# A nanobody against an FHA domain-containing protein from Hyphomicrobiales

The surface this nanobody covers on its target, an FHA domain-containing protein from Hyphomicrobiales, includes a helical stretch rich in aliphatic side chains and a patch of strands and loops where polar and nonpolar groups mix. All structures and outcomes described here are computational predictions about the interface, not measurements.

Target sequence: MSNETKITRRGEASGSGEALDDISTQLIRDKSNQVIGKLTVVEGPGAGNSVNVYSGTNQIGRGNDMRIQVNFGDDTISRQQHAVITYDAKNLEVRIYDGGKPGGLWVNGNRITADQAVKFGDLIKLGETTLKLEQA

Starting nanobody: EVQLVESGGGLVQAGGSLRLFCAASGFSIRLYNTAWLRQAPGKRREWVALIFISGSTTYADSVKDRFTISRDNAKNTVSLQMNSLKPEDTAIYFCARIDDYGRILWGQGTQVTVSS

Modelled complex:
Amino acid sequence: MSNETKITRRGEASGSGEALDDISTQLIRDKSNQVIGKLTVVEGPGAGNSVNVYSGTNQIGRGNDMRIQVNFGDDTISRQQHAVITYDAKNLEVRIYDGGKPGGLWVNGNRITADQAVKFGDLIKLGETTLKLEQA
Amino acid sequence: EVQLVESGGGLVQAGGSLRLFCAASGFSIRLYNTAWLRQAPGKRREWVALIFISGSTTYADSVKDRFTISRDNAKNTVSLQMNSLKPEDTAIYFCARIDDYGRILWGQGTQVTVSS
Repeated sequence: MSNETKITRRGEASGSGEALDDISTQLIRDKSNQVIGKLTVVEGPGAGNSVNVYSGTNQIGRGNDMRIQVNFGDDTISRQQHAVITYDAKNLEVRIYDGGKPGGLWVNGNRITADQAVKFGDLIKLGETTLKLEQA
Repeated sequence: EVQLVESGGGLVQAGGSLRLFCAASGFSIRLYNTAWLRQAPGKRREWVALIFISGSTTYADSVKDRFTISRDNAKNTVSLQMNSLKPEDTAIYFCARIDDYGRILWGQGTQVTVSS
């Protein structure tokens, strides 16, 4: 049985009690729908395609429920939580987090297994797909 | 099955301490923002503490400096250390997972009762 409550999205979903409004306020830097950049496939299936990166938290995977869906034919990318990208608007920092999935995660050719800061221009490889992080 | 299970609640004297735990199953807690909220009888649910995916934390003013939220990625848990408890802290405490879209997965809650 699902324990989920109303979806809270800026401008789309109702669901405000005072507690939910307080959480939304605390998360404002993590919940913006503002596009801060793009990931462009530069090698592997889907070369030339781009997907948006948003302010706040962006889960990456092949699944259609991922905020960043990378589903151009690379089955070594996990459906869910292959990686997470965060943009902290207060500190103007982009970080990437490894999801612990078999397909692996690389930043500029170096395998990562935790998290690190990334900058625009960096190359991010998920499975067999290499993406370039570009400013919006 | 994707769920959150709270534990560690109970009866405690004013001035005492209690530690709550939130165990996640079916997903990795380290990849989400996680919050503690509470609901006292006859009151609306209120935010208490939040830990971001980055590990940064923030607290409601009413609990600041008394409560500490922390995350144990290896055990897939989030905890809430509650010190200097007051009768006003009496409530059902809920763990909440918050996704990229602001959707919330709730736990069942654990009762904390602070007697004077």

Numbering is sequential along each chain and follows no antibody scheme. Initially, the binder's Trp47, Leu50, Phe52 and Ile98 gather around target Ile23 and Leu27 in the helical stretch, while its Leu31, Tyr32 and Asp100 converge on target Gln59 in a strand.

1. When Asn33Gly/Ile104Pro is introduced, the predicted complex is far weaker. Binder Asn33 in CDR1 originally touches target Leu27, and Ile104 in CDR3 shares a backbone hydrogen bond with target Thr5. The candidate cannot be placed reliably. Glycine may loosen its loop and proline lacks a backbone NH, so either could be responsible.

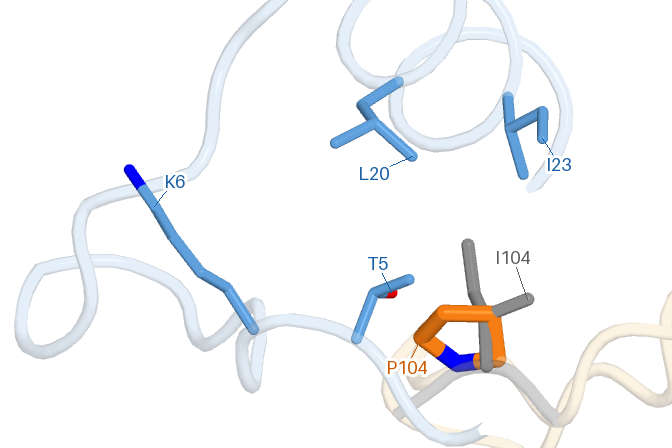
Ile104Pro, overlaid on the earlier pose near target Thr5 and Leu20, with the old side chain gray, the new one orange and target residues blue. These views use one predicted model apiece and draw its polar contacts as dashes; the text counts only contacts that most of the models share.

2. The candidate carrying Ile104Ala is predicted to outperform the starting nanobody and becomes the working design. Alanine keeps the contact with target Leu20 but gives up the bond to Thr5, and binder Gln108 reaches target Arg10. The smaller side chain may let the nanobody settle into a better position.

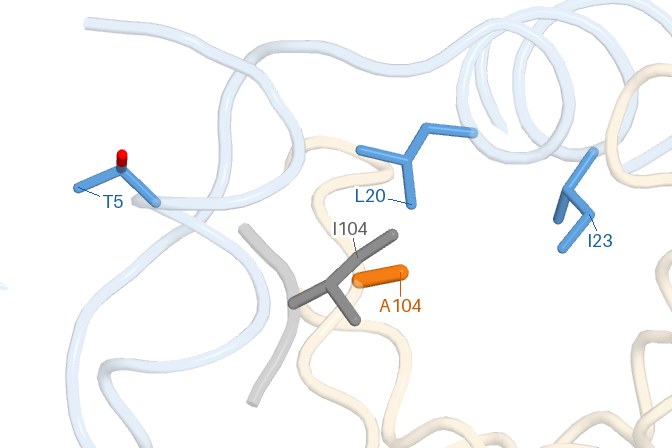
Ile104Ala beside target Thr5, Leu20 and Ile23.

3. The computed effect of Leu31His/Phe52Trp is greatly reduced engagement, with no dependable pose. In the working design, Leu31 of CDR1 rests against target Gln81 and Val84, and Phe52 of CDR2 against target Leu27. Added polarity at the first site or bulk at the second could spoil the fit.

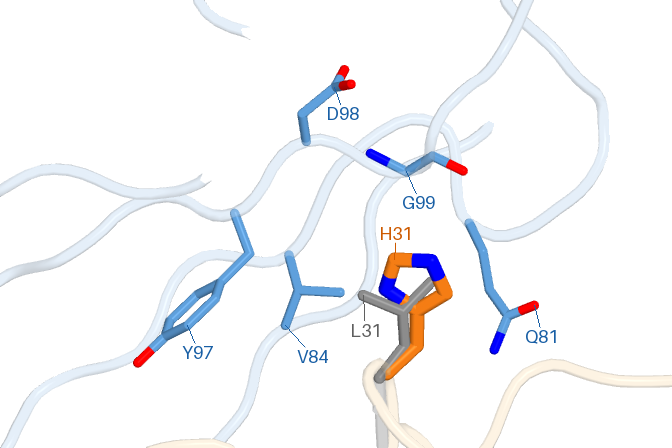
Leu31His, overlaid on the earlier pose near target Gln81, Val84 and Tyr97.

4. As long as Arg103Asp is included, the binder is expected to fall far short of the working design. This CDR3 arginine has no stable target partner and the candidate's placement is uncertain, so contacts do not explain the loss. The charge reversal may be unfavorable.

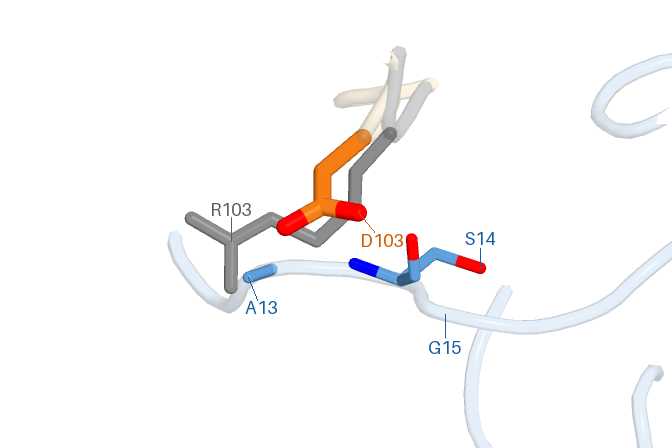
Arg103Asp, overlaid on the earlier pose near target Ala13, Ser14 and Gly15.

5. With Tyr32His, modelled binding comes out far weaker, and no clear pose emerges. The CDR1 tyrosine lies against target Gln59 and Gln81 and hydrogen-bonds to the latter. A smaller, polar ring probably fills this space less well.

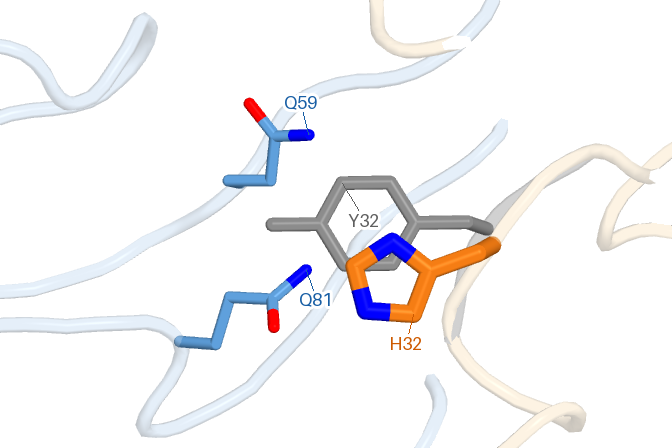
Tyr32His beside target Gln59 and Gln81.

6. When Arg30Tyr/Arg103Leu is introduced, the predicted complex is weaker. Tyr30 in CDR1 preserves a hydrogen bond to the target Asp98 backbone and adds contact with Tyr97, while binder Leu103 finds target Ile7 and Arg9. However, the nanobody shifts: its Leu31 leaves target Val84, and its Tyr32 loses target Gln59 and the bond to Gln81. These losses may outweigh the gains.

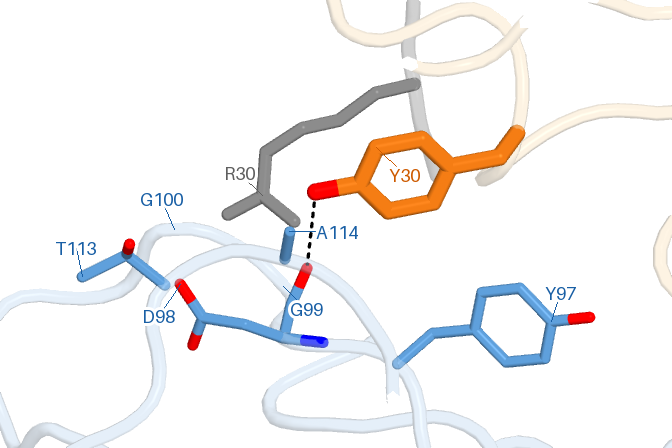
Arg30Tyr beside target Tyr97, Asp98 and Gly99.

7. The candidate carrying Ile98Leu/Arg103Lys roughly matches the working design in predicted binding and is not kept. CDR3 position 98 trades target Ile23 for Leu27, and binder Lys103 meets target Ile7. Binder Trp47 and Gln108 lose target Ile23 and Arg10, respectively, so the conservative swaps appear to redistribute contact without net benefit.

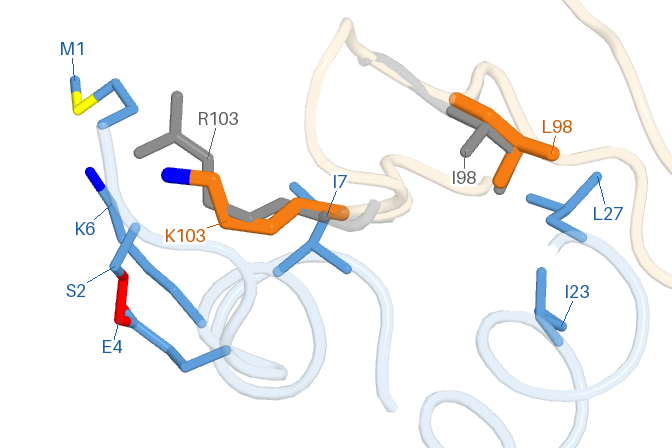
Ile98Leu/Arg103Lys with target Ile7, Ile23 and Leu27.

8. The effect of Asn33Pro/Tyr101Ser is a large drop in computed engagement, leaving the pose unresolved. Binder Asn33 only grazes target Thr57, whereas Tyr101 of CDR3 leans on target Arg67. Serine removes that aromatic surface, and proline may also distort CDR1.

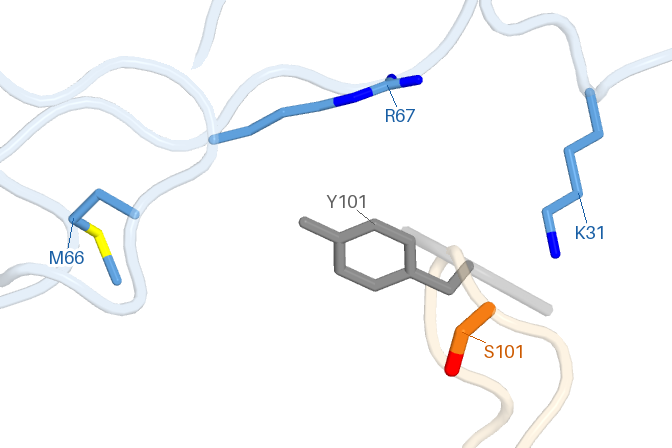
Tyr101Ser near target Lys31, Met66 and Arg67.

9. With Phe52Val/Asp100Glu included, the binder is expected to trail the working design by a wide margin. Valine loses the phenylalanine's hold on target Leu27. In CDR3, glutamate retains target Thr57, Gln59 and Arg67 and adds hydrogen bonds, but loses Asn58. The extra bonds apparently cannot compensate for the altered packing.

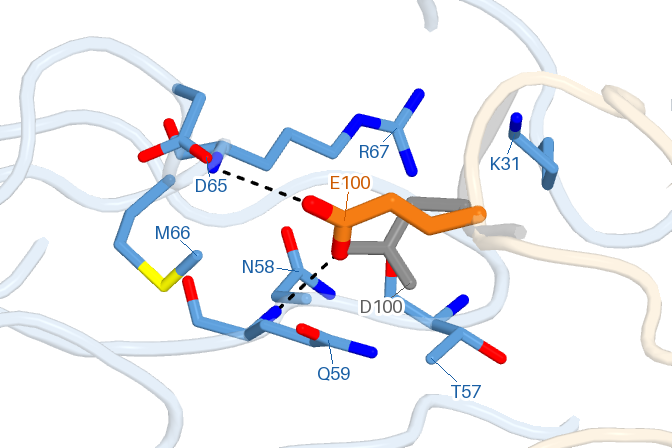
Asp100Glu among target Lys31, Thr57, Asn58, Gln59 and Arg67.

10. With Tyr32Asn/Ile53Ala, predicted binding comes out far weaker, and the candidate finds no convincing position. Both swaps strip away nonpolar surface, one facing target Gln59 and Gln81, the other where CDR2 meets target Tyr97. Their shares of the loss cannot be separated.

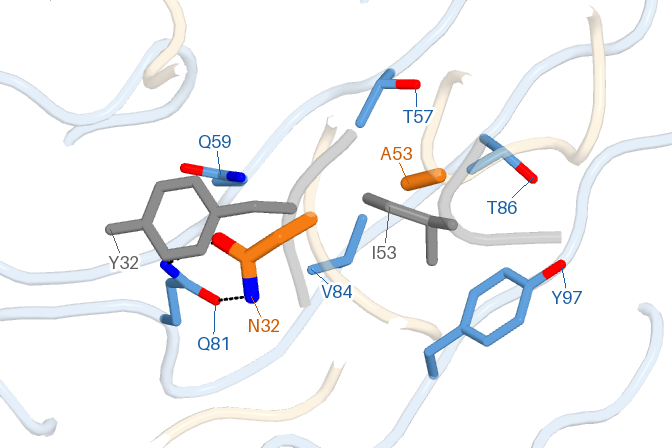
Tyr32Asn/Ile53Ala with target Gln59, Gln81, Val84 and Tyr97.

11. When Tyr101Gly is introduced, the modelled complex is far weaker and its arrangement uncertain. This single swap removes the ring that lies on target Arg67. Aromatic rings pair well with arginine, and losing that pairing would also fit the earlier serine result.

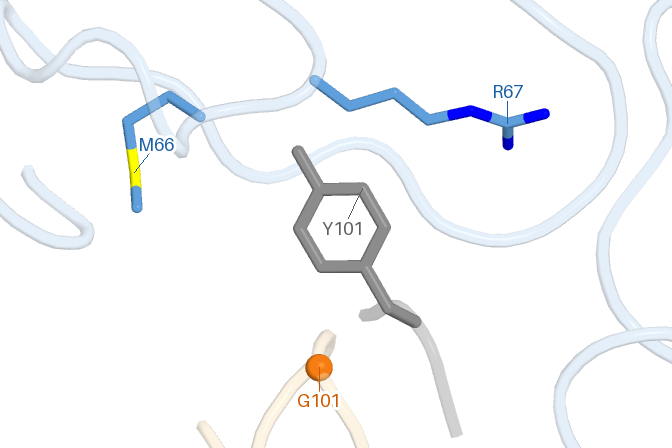
Tyr101Gly beside target Met66 and Arg67.

12. The candidate carrying Leu50Phe/Ser54Thr, both in CDR2, is predicted to underperform the working design. Phe50 spans target Leu27 and Ile28, while threonine, like serine, only brushes target Tyr97. Binder Trp47 loses its packing against target Gln26, and binder Phe52 leaves target Leu27, suggesting that the new fit comes at the neighbors' expense.

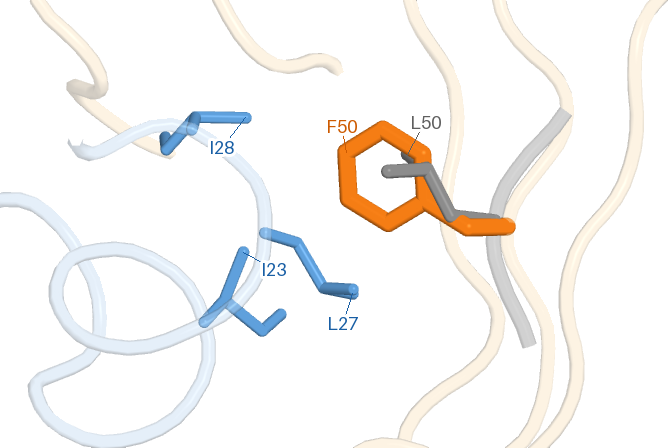
Leu50Phe beside target Ile23, Leu27 and Ile28.

13. The computed effect of Leu31Asn is sharply reduced engagement, with no trustworthy pose. Asparagine is near leucine in size and could offer the same backbone bond to target Gln59. The loss therefore suggests that the site by target Val84 needs a nonpolar occupant, consistent with the histidine candidate.

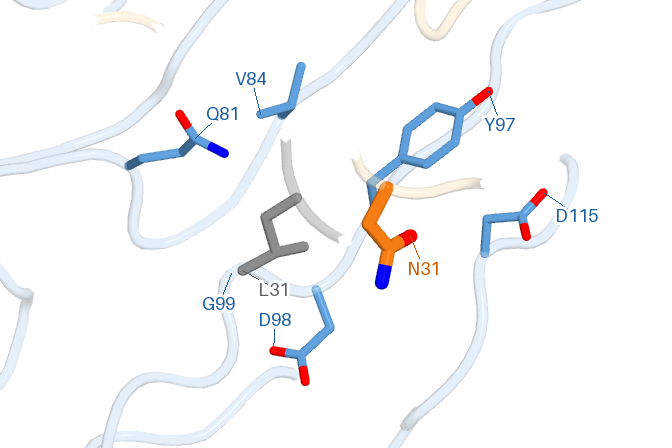
Leu31Asn near target Gln81, Val84 and Tyr97.

14. As long as Arg30Ile/Tyr101Arg is included, the binder is expected to lag far behind the working design. Its position 30 exchanges the bond to target Asp98 for contact with Tyr97, and its position 101 leaves target Arg67 for a salt bridge with Asp65. Binder Leu31 and Tyr32 lose the same contacts as in candidate 6, and the new ion pair seems insufficient compensation.

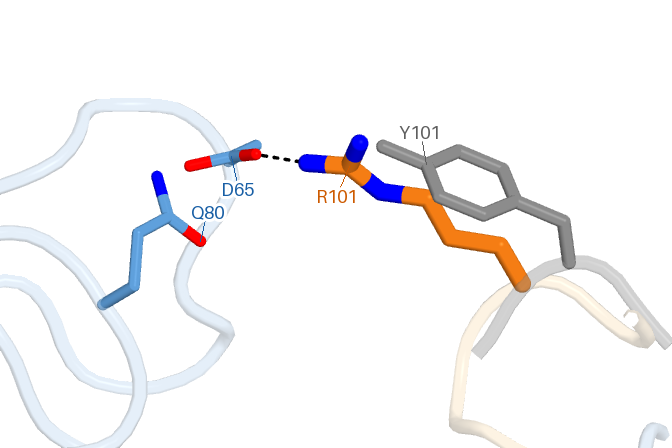
Tyr101Arg near target Asp65 and Gln80, with the old binder overlaid on the new pose.

15. With Asn33Asp/Leu50Phe, predicted binding comes out stronger, and both swaps join the working design. Binder Asp33 forms a salt bridge with target Lys31, binder Phe50 stays on target Leu27, and binder Arg30 gains a bond to the target Gly99 backbone. Binder Tyr32 lets go of target Gln81. The contrast with candidate 12 points toward the aspartate, although neither swap is tested alone.

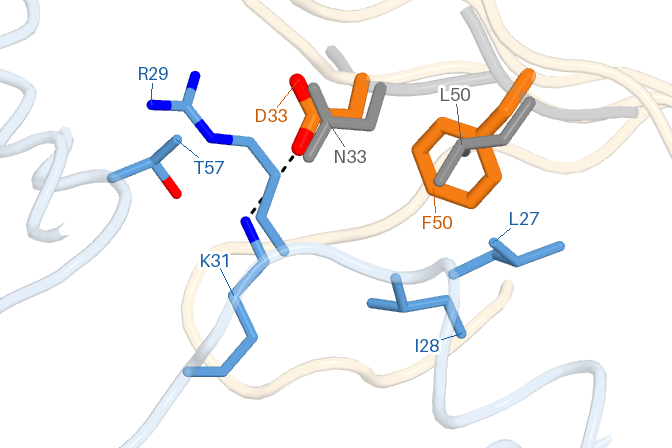
Asn33Asp/Leu50Phe with target Leu27, Ile28, Lys31 and Thr57.

16. When Arg30Tyr/Tyr32Leu is introduced, the predicted complex is tighter, and this candidate becomes the working design. Binder Tyr30 only skims target Gly99, without arginine's hydrogen bonds, and binder Leu32 sits lightly by target Gln59 and Gln81. The salt bridge to target Lys31 also disappears as the pose moves. The contacts do not explain this gain.

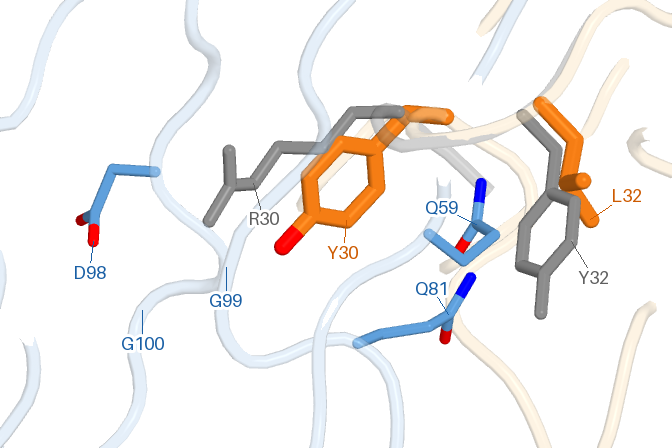
Arg30Tyr/Tyr32Leu with target Gln59, Gln81, Asp98 and Gly99.

17. The candidate carrying Phe52Trp about equals the working design in computed binding and is not kept. The larger ring makes only glancing contact with target Leu27. Its tolerance here suggests that histidine is the main problem in candidate 3, though the surrounding sequence differs.

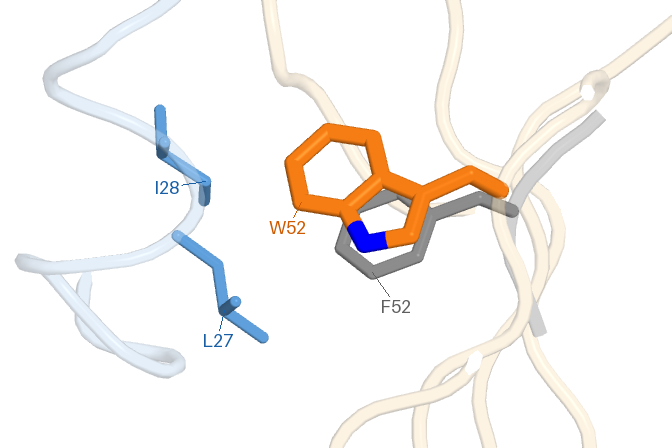
Phe52Trp beside target Leu27 and Ile28.

The best design overall is candidate 16, which carries Arg30Tyr/Tyr32Leu/Asn33Asp/Leu50Phe/Ile104Ala. Its interface is confidently modelled, and it is predicted to bind far better than the starting nanobody.

Final sequence: EVQLVESGGGLVQAGGSLRLFCAASGFSIYLLDTAWLRQAPGKRREWVAFIFISGSTTYADSVKDRFTISRDNAKNTVSLQMNSLKPEDTAIYFCARIDDYGRALWGQGTQVTVSS

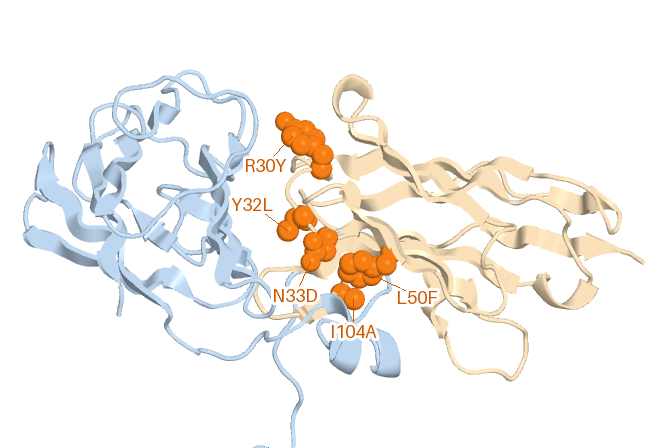
The final complex, with the target pale blue, the binder pale orange and side chains that differ from the start as orange spheres.

On the strands and loops, the predictions favor a nonpolar Leu31 against target Gln81 and Val84 and an aromatic Tyr101 against target Arg67. Binder Asp100 hydrogen-bonds to target Thr57 and Gln59, and binder Ile53 covers target Val84 and Tyr97, though neither is varied alone. Hydrophobic side chains at binder positions 47, 50, 52 and 98 cover the target's helical Ile23, Leu27 and Ile28, and a small alanine is preferred at 104, beside target Leu20. In the binder, Asp33 with Phe50 and Tyr30 with Leu32 are favored as pairs.

The predictions disfavor small polar side chains at binder positions 31 and 32, loss of the ring at 101 and aspartate at 103. Candidates with proline or glycine in these loops also fare poorly, and an added hydrogen bond or salt bridge is no assurance of improvement when existing packing is lost.